A small helical binder must solve an awkward chemical problem at a site built from strands and loops: it has to cover exposed aromatic and methionine side chains while leaving the charged groups and backbone between them with partners, whether protein or water. The target here, a DUF3024 domain-containing protein from Flavobacteriaceae, presented such a surface to an 87-residue minibinder. All structures and binding effects described below were computed, and none is an experimental observation.

Target sequence: MQIDLVSKLTHDYLASRLAPNQKKEDQNIFFTYENQTLEIYSIMEGFDGTSVKFPNAKAKRIKSKGIWKVYCMGQSMKWELYKPHSEVKDINEFLKLIDKDKYTMFWS

Starting binder sequence: NNFEEFDYEGLTPEQYVLAKMIEETMKEINSLERIINVGENHLEEMIESGKSSEETIESAIKELRRMESELEDLEKKLEALEKKLKQ

Co-folded model of the target and the binder:
Amino acid sequence: MQIDLVSKLTHDYLASRLAPNQKKEDQNIFFTYENQTLEIYSIMEGFDGTSVKFPNAKAKRIKSKGIWKVYCMGQSMKWELYKPHSEVKDINEFLKLIDKDKYTMFWS
Amino acid sequence: NNFEEFDYEGLTPEQYVLAKMIEETMKEINSLERIINVGENHLEEMIESGKSSEETIESAIKELRRMESELEDLEKKLEALEKKLKQ
Repeated sequence: MQIDLVSKLTHDYLASRLAPNQKKEDQNIFFTYENQTLEIYSIMEGFDGTSVKFPNAKAKRIKSKGIWKVYCMGQSMKWELYKPHSEVKDINEFLKLIDKDKYTMFWS
Repeated sequence: NNFEEFDYEGLTPEQYVLAKMIEETMKEINSLERIINVGENHLEEMIESGKSSEETIESAIKELRRMESELEDLEKKLEALEKKLKQ
């Protein structure tokens, strides 16, 4: 099994968000990396007790420009370009950007 | 949009406090808007599936309306704070 660099870096970042002494309330944060698109999402409890996806952040690779475009979740469950900093050069820059979350647009 | 950033240099202590309150209120609005957005989508799915009881649907609607009222209160707070800062 081969693990690409994007998935490895994202996995390591999400693991680092869990403190060693974190209580039993587990944060359920996951990602997918498909079709040059990294999506990070959380699982939360819905009104009926089912699991509901909370989309946190997205990065889309633009090969021709050598960049990634950054998206946050907008109204009506539509991804919107993250205007304060819409482009990053690599996934490490993306992960630092969403970790800072200056405007509380990625994490609740 | 909710991406405003203040230049804190040169503010009086009172203006600094107001600017901080404005920034925190904007963050609360951003967070609540996303929660409402996800909740609205989930309610729509619950109704379309037909698998939820009328009682469950009504409870979800009430909770969304409570959150929308909270959002309205935050927006009024933000407006009031912005007015005070500009005085």

In the starting model, the binder's N-terminal loop lay against the target around Tyr103. Its first helix ran past target Met105, Phe54 and Met77, and both helices met the target loop bearing Phe47 and Asp48. Each design was made by substitution in the current lead, initially the starting binder, and was compared with that lead.

The first design carried Met46Arg, in the first helix, where the methionine had rested against target Phe47 and Asp48. Predicted binding deteriorated sharply, and the substitution was discarded. No reliable bound arrangement emerged. Although arginine might have paired with the aspartate, the loss of a nonpolar neighbor for the phenyl ring probably mattered more.

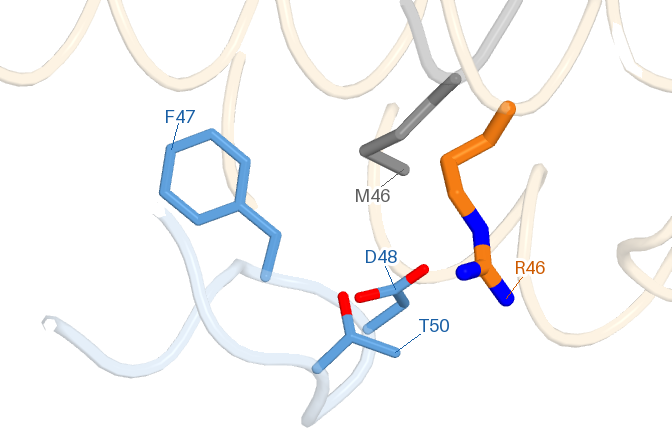
Met46Arg beside target Phe47, Asp48 and Thr50, with the old side chain in gray, the new one in orange and target residues in blue. Throughout, dashed lines are the polar contacts of just the one model drawn; some don't hold up in repeat predictions, and the text doesn't count them.

Lys76Ala shortened a side chain in the second helix that had no persistent contact with the target. In the model it was an essentially neutral substitution for binding, and it was not retained. The alanine made no lasting contact either, as would be expected of a position outside the interface.

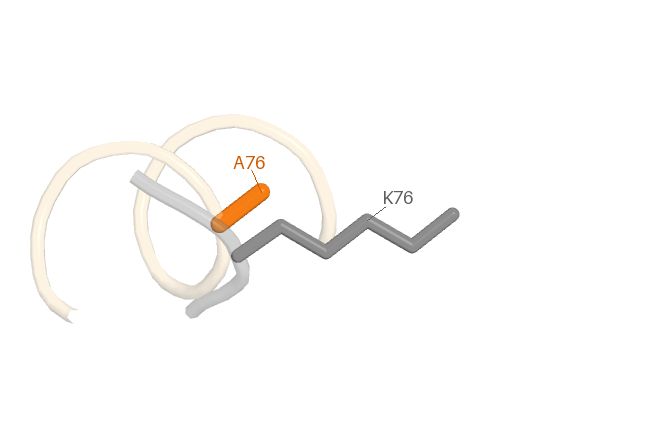
Lys76Ala, with no target residue near enough to be drawn.

Met67Tyr placed an aromatic ring in the second helix where methionine had touched target Phe47. The computed verdict for binding was impairment, so the methionine stayed. The variant could not be placed on the target with confidence. A rigid phenol may have fitted less readily than a flexible thioether, since two aromatic rings benefit from proximity only when their geometry allows.

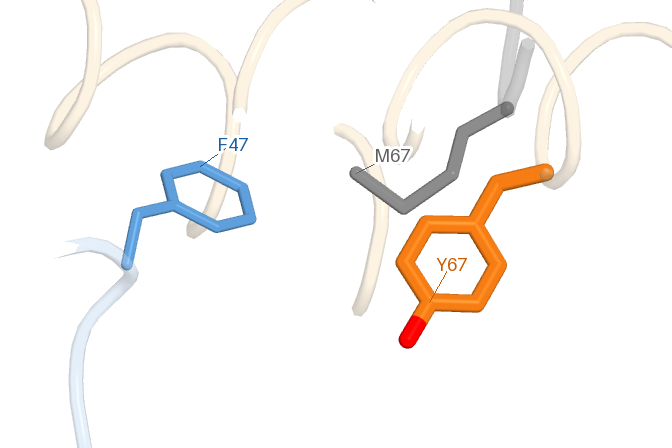
Met67Tyr and target Phe47.

Ser52His altered the loop between the binder's helices, where serine had only grazed target Asp48. The model suggested that this left affinity far lower than before, and the lead was unchanged. There was no trustworthy pose, and so slight an original contact did not explain the loss. The small serine may have helped the turn that positioned the helices.

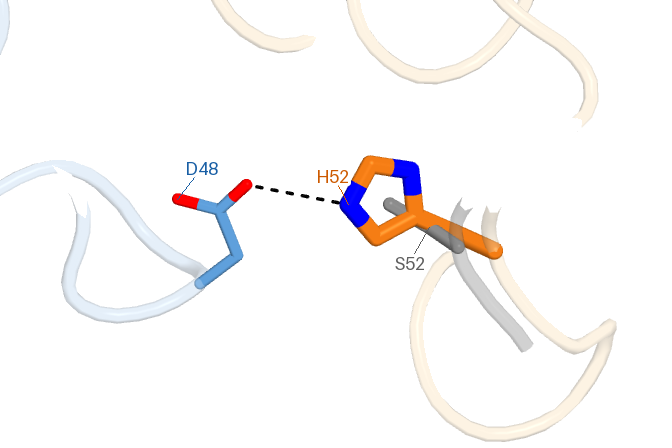
Ser52His near target Asp48.

The Val38Ala variant trimmed a first-helix side chain that had nestled against target Phe54 and Met77. It was predicted to be much the weaker binder and was set aside. Its complex was poorly defined, but removing the two methyl groups of valine plausibly left a gap against this hydrophobic patch.

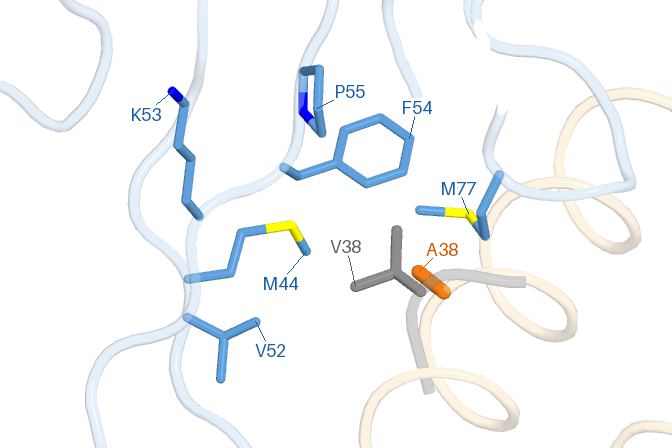
Val38Ala among target residues including Val52, Phe54 and Met77.

Ile35His lay one helical turn away, where isoleucine had made only glancing contact with target Phe54. Predicted binding improved, and this design became the current lead. The histidine lay against Phe54 and formed a hydrogen bond to the backbone of target Ser108. Elsewhere, binder Ser31 gained its own hydrogen bond to that residue's backbone, and binder Asn1 settled against target Met105. An imidazole offers both a flat face and polar nitrogens, which probably suited a spot where an aromatic ring adjoined exposed backbone.

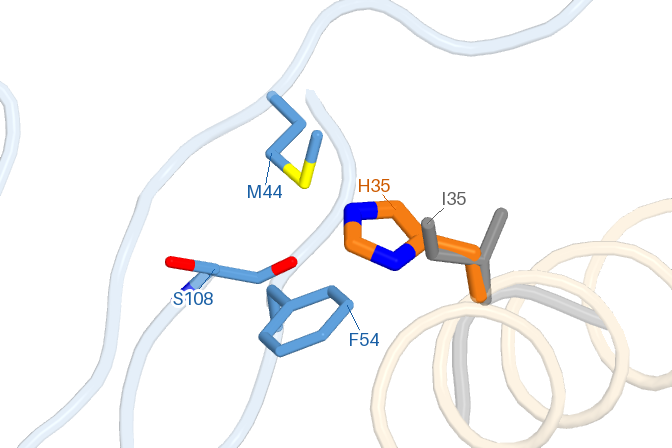
Ile35His with target Met44, Phe54 and Ser108.

With binder His35 now in place, Phe3Val changed the N-terminal loop. The phenylalanine had sat among target Tyr82, Pro84, Tyr103 and Met105, with its backbone hydrogen-bonded to Tyr103. The substitution amounted to a severe downgrade in modelled binding and was dropped. No convincing pose was found. The short, branched valine presumably could not span the surface that the ring had covered.

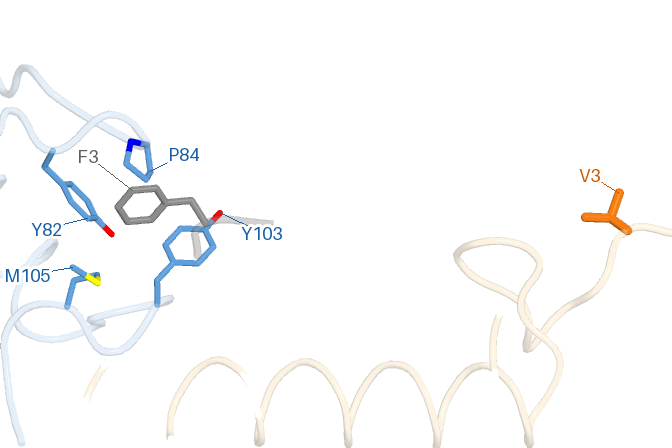
Phe3Val, laid onto the earlier design's pose, with target Tyr82, Pro84, Tyr103 and Met105.

Phe3Met replaced the same ring, in the same cluster of target side chains, with a longer and more flexible group than valine. The predicted verdict was marked impairment, and phenylalanine was kept. The binding mode was again uncertain. Together, the two variants suggested that hydrophobicity alone was insufficient here and that the breadth or rigidity of the aromatic ring mattered.

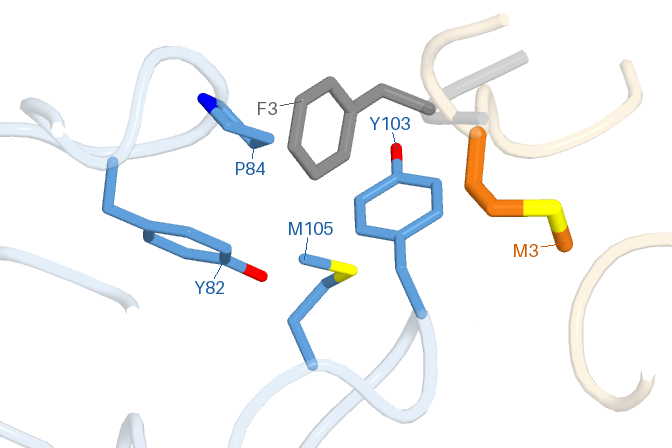
Phe3Met, superimposed on the earlier design's pose, with target Tyr82, Pro84, Tyr103 and Met105.

Ser31Gly removed the side chain of the first-helix serine that had hydrogen-bonded to the backbone of target Ser108. According to the model, affinity fell far below that of the lead, which stood. Glycine merely brushed target Thr104. Binder Arg34 gained contact with target Phe54, but binder His42 lost a hydrogen bond that it had made to target Asp48 in the lead. The missing polar contacts, perhaps compounded by the low helix propensity of glycine, offered a likely explanation.

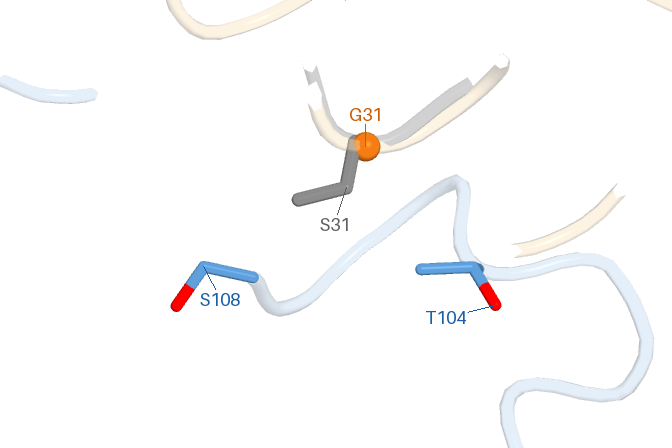
Ser31Gly near target Thr104 and Ser108.

The next design combined Glu5Pro with Ala60Met. The loop glutamate had lain against target Lys102 and formed a salt bridge with it, while the alanine, in the second helix, had touched target Phe47. This variant was computed to be by far the weaker binder, and neither substitution was kept. It gave no dependable pose. Loss of the charge pair, a constrained loop or crowding at the phenyl ring could each have contributed, and this design could not distinguish among them.

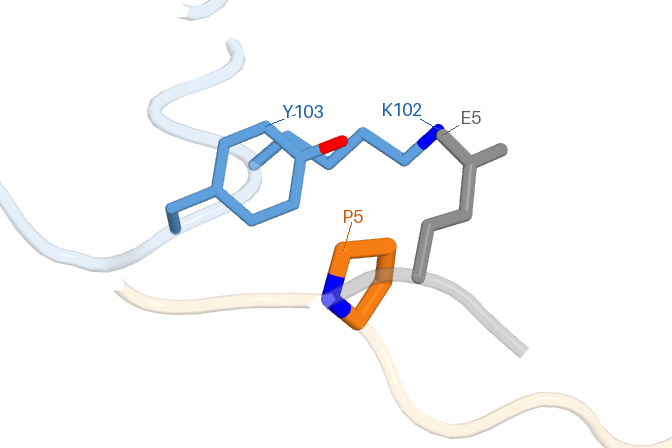
Glu5Pro with target Lys102 and Tyr103.

Val38Ser put a small polar residue where valine had met target Phe54 and Met77. Modelled binding deteriorated greatly, so valine remained. As with alanine at this position, the complex could not be defined with confidence. Both replacements removed nonpolar bulk, which pointed to inadequate filling of the patch as their shared problem.

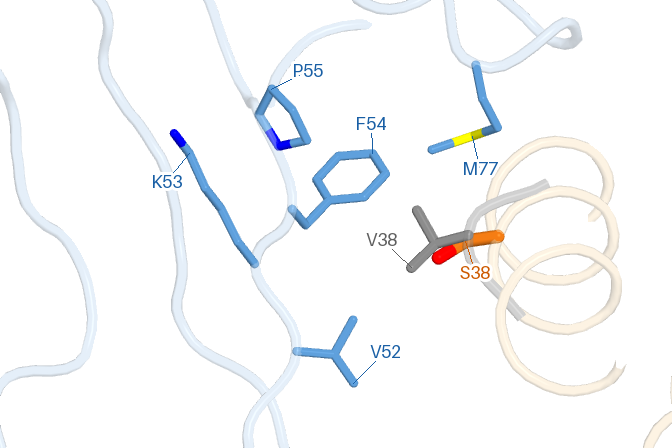
Val38Ser among target residues including Phe54, Pro55 and Met77.

Ala60Met was then made alone, enlarging the methyl group that had abutted target Phe47. It proved a steep downgrade in predicted binding and was rejected. Although no reliable pose showed the cause, the space beside the ring probably accommodated little more than alanine. This substitution was thus sufficient to produce a large loss, and the effect of Glu5Pro in the earlier pair remained unknown.

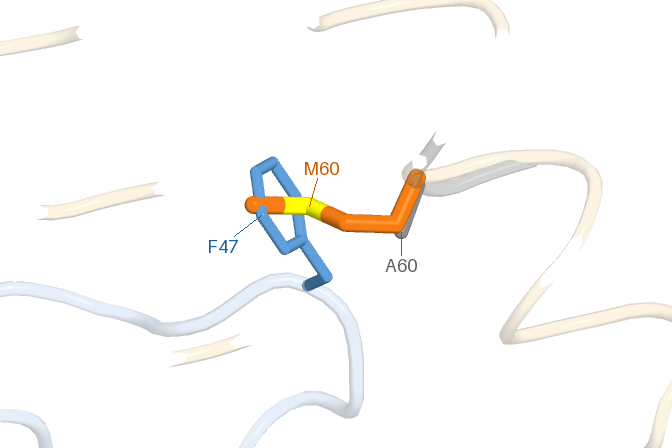
Ala60Met, laid onto the earlier design's pose, beside target Phe47.

Asn2Asp and Asn37His were introduced together. In the lead, binder Asn2 had lightly touched target Tyr103, whereas binder Asn37, in the first helix, had hydrogen-bonded to the backbone of target Gly74 and Ser76 and leaned on Gln75. The computed verdict was severe impairment of binding, and the pair was discarded. The model offered no credible placement. An imidazole may have been too bulky so near the target loop, but the added negative charge at the binder's N-terminal end could also have been responsible.

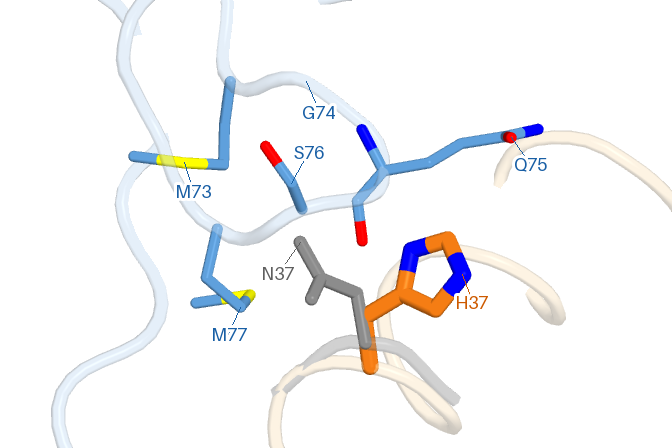
Asn37His beside the target segment from Met73 to Met77.

Asn37Arg, on its own, exchanged the amide that had engaged target Gly74, Gln75 and Ser76 for a long, positively charged side chain. The model put affinity lower than before, and the lead was retained. Arginine lay against target Met77 without the former backbone hydrogen bonds, and binder Arg34 gained contact with target Phe54. The large side chain apparently gave up the close fit of asparagine against the loop and offered too little in return.

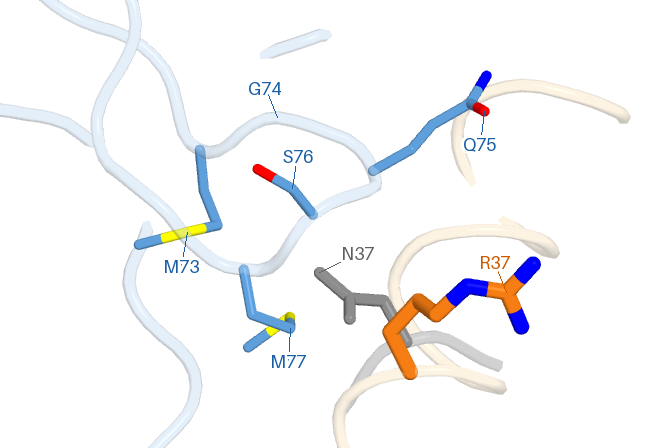
Asn37Arg with target Met73, Gly74, Gln75, Ser76 and Met77.

Another variant paired His42Phe with Ala60Ile. The first-helix histidine had contacted target Gly46, Phe47 and Val52, hydrogen-bonding to Asp48 and to the backbone of Phe47, and the alanine had also adjoined Phe47. The variant was predicted to be a much weaker binder and was not carried forward. Its pose was unresolved. Phenylalanine could not supply the hydrogen bonds of an imidazole, and isoleucine may have crowded the site as methionine seemed to, but their separate effects were not established.

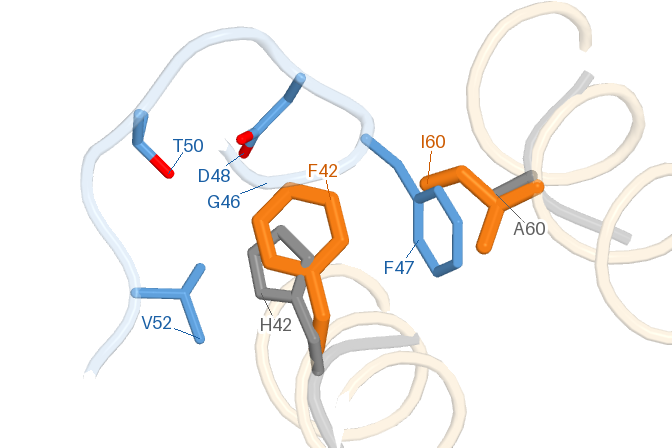
His42Phe and Ala60Ile, overlaid on the earlier design's pose, with target Gly46, Phe47, Asp48, Thr50 and Val52.

Asn1Gly and Asn37Gly removed two amide side chains at once. The first had rested on target Met105, and the second had touched target Gln75 while bonding to the backbone on either side of it. Predicted binding improved, and both substitutions passed into the current lead. The glycines themselves made only faint contact, Gly1 with target Met105 and Gly37 with target Gln75 and Met77. However, binder Arg34 now reached target Phe54 and Met73, and binder Ile36 met target Gln75. Removing bulk at position 37 may have let its neighbors settle closer, repaying the lost hydrogen bonds, although neither substitution was tested alone.

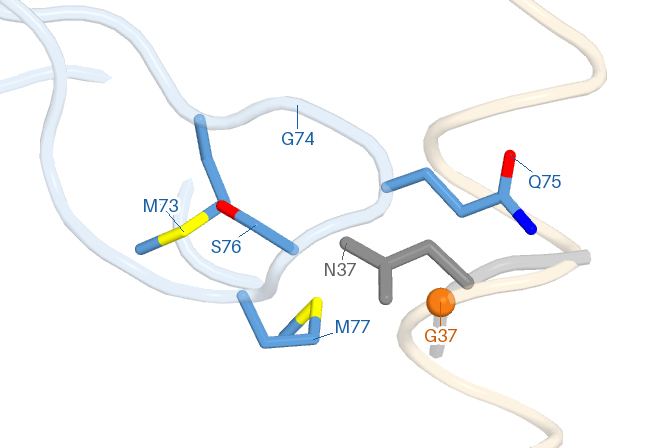
Asn37Gly beside the target loop residues Met73 to Met77.

Glu4Ile replaced an acidic residue of the N-terminal loop that had just skimmed target Tyr103. The model rated it an upgrade to binding, and the design became the current lead. Isoleucine also touched the tyrosine only lightly, but binder Met26 now packed against it. The benefit was therefore probably indirect, perhaps because a branched, uncharged residue changed how the loop sat beside the first helix.

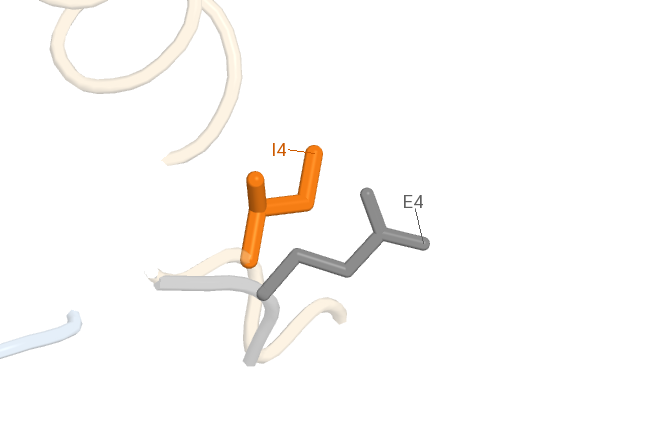
Glu4Ile, with no target residue close enough to appear.

Met46Asp introduced a short carboxylate where methionine had covered target Phe47 and Asp48. The predicted verdict was a large impairment of binding, and methionine was preserved. No well-defined complex resulted. Repulsion from the target aspartate may have contributed, but arginine had also fared badly here, so loss of nonpolar contact was the simpler explanation for both.

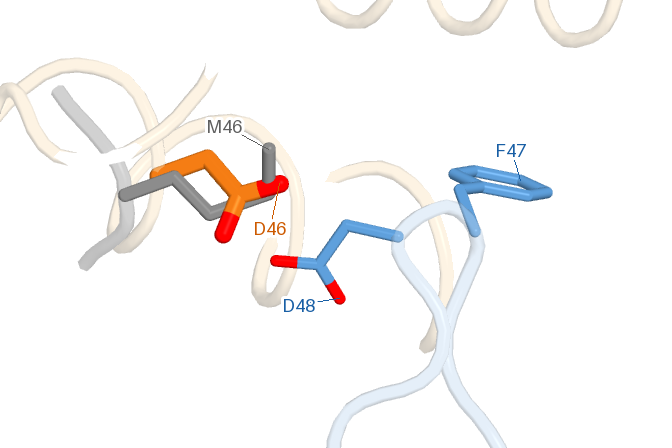
Met46Asp with target Phe47 and Asp48.

The best design overall thus carried Asn1Gly, Glu4Ile, Ile35His and Asn37Gly. It was predicted to bind far better than the starting binder, and its interface was modelled with confidence.

Final binder sequence: GNFIEFDYEGLTPEQYVLAKMIEETMKEINSLERHIGVGENHLEEMIESGKSSEETIESAIKELRRMESELEDLEKKLEALEKKLKQ

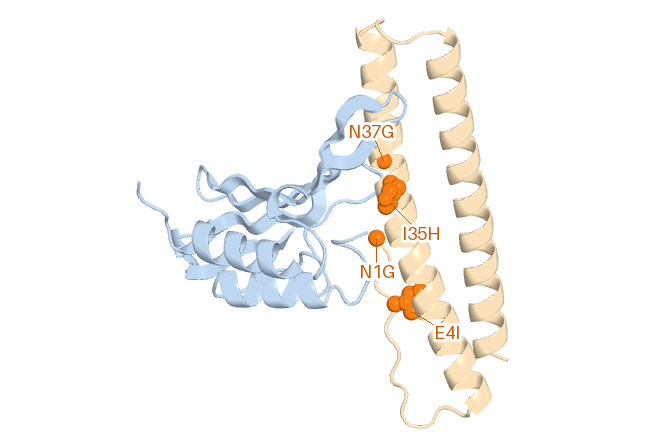
The whole final complex, with the target in pale blue, the binder in pale orange and the side chains that differ from the start as orange spheres.

For this target, the predictions favored a binder that matched several hydrophobic patches closely in shape. Target Tyr82, Pro84, Tyr103 and Met105 called for an aromatic ring at binder position 3, and target Phe54 and Met77 for the nonpolar bulk of valine at position 38. Around target Phe47, the preferred binder residues were methionine at 46, a small alanine at 60 and methionine rather than tyrosine at 67, although position 67 was not among the final contacts.

Polar groups complemented this packing. The favored binder had Ser31 bonded to the backbone of target Ser108, and His35 against target Phe54, though the histidine's hydrogen bond did not persist in the final model. It also kept binder Asn30, Arg34 and His42 bonded to target backbone and binder Glu5 paired with target Lys102, none of which was tested in isolation. Isoleucine was preferred to glutamate at binder position 4, and glycines at 1 and 37 were favored as a pair. The changes to avoid in the binder, according to the predictions, were charge of either sign at 46, smaller side chains at 3, 31 or 38, and bulky replacements at 37, 52 or 60.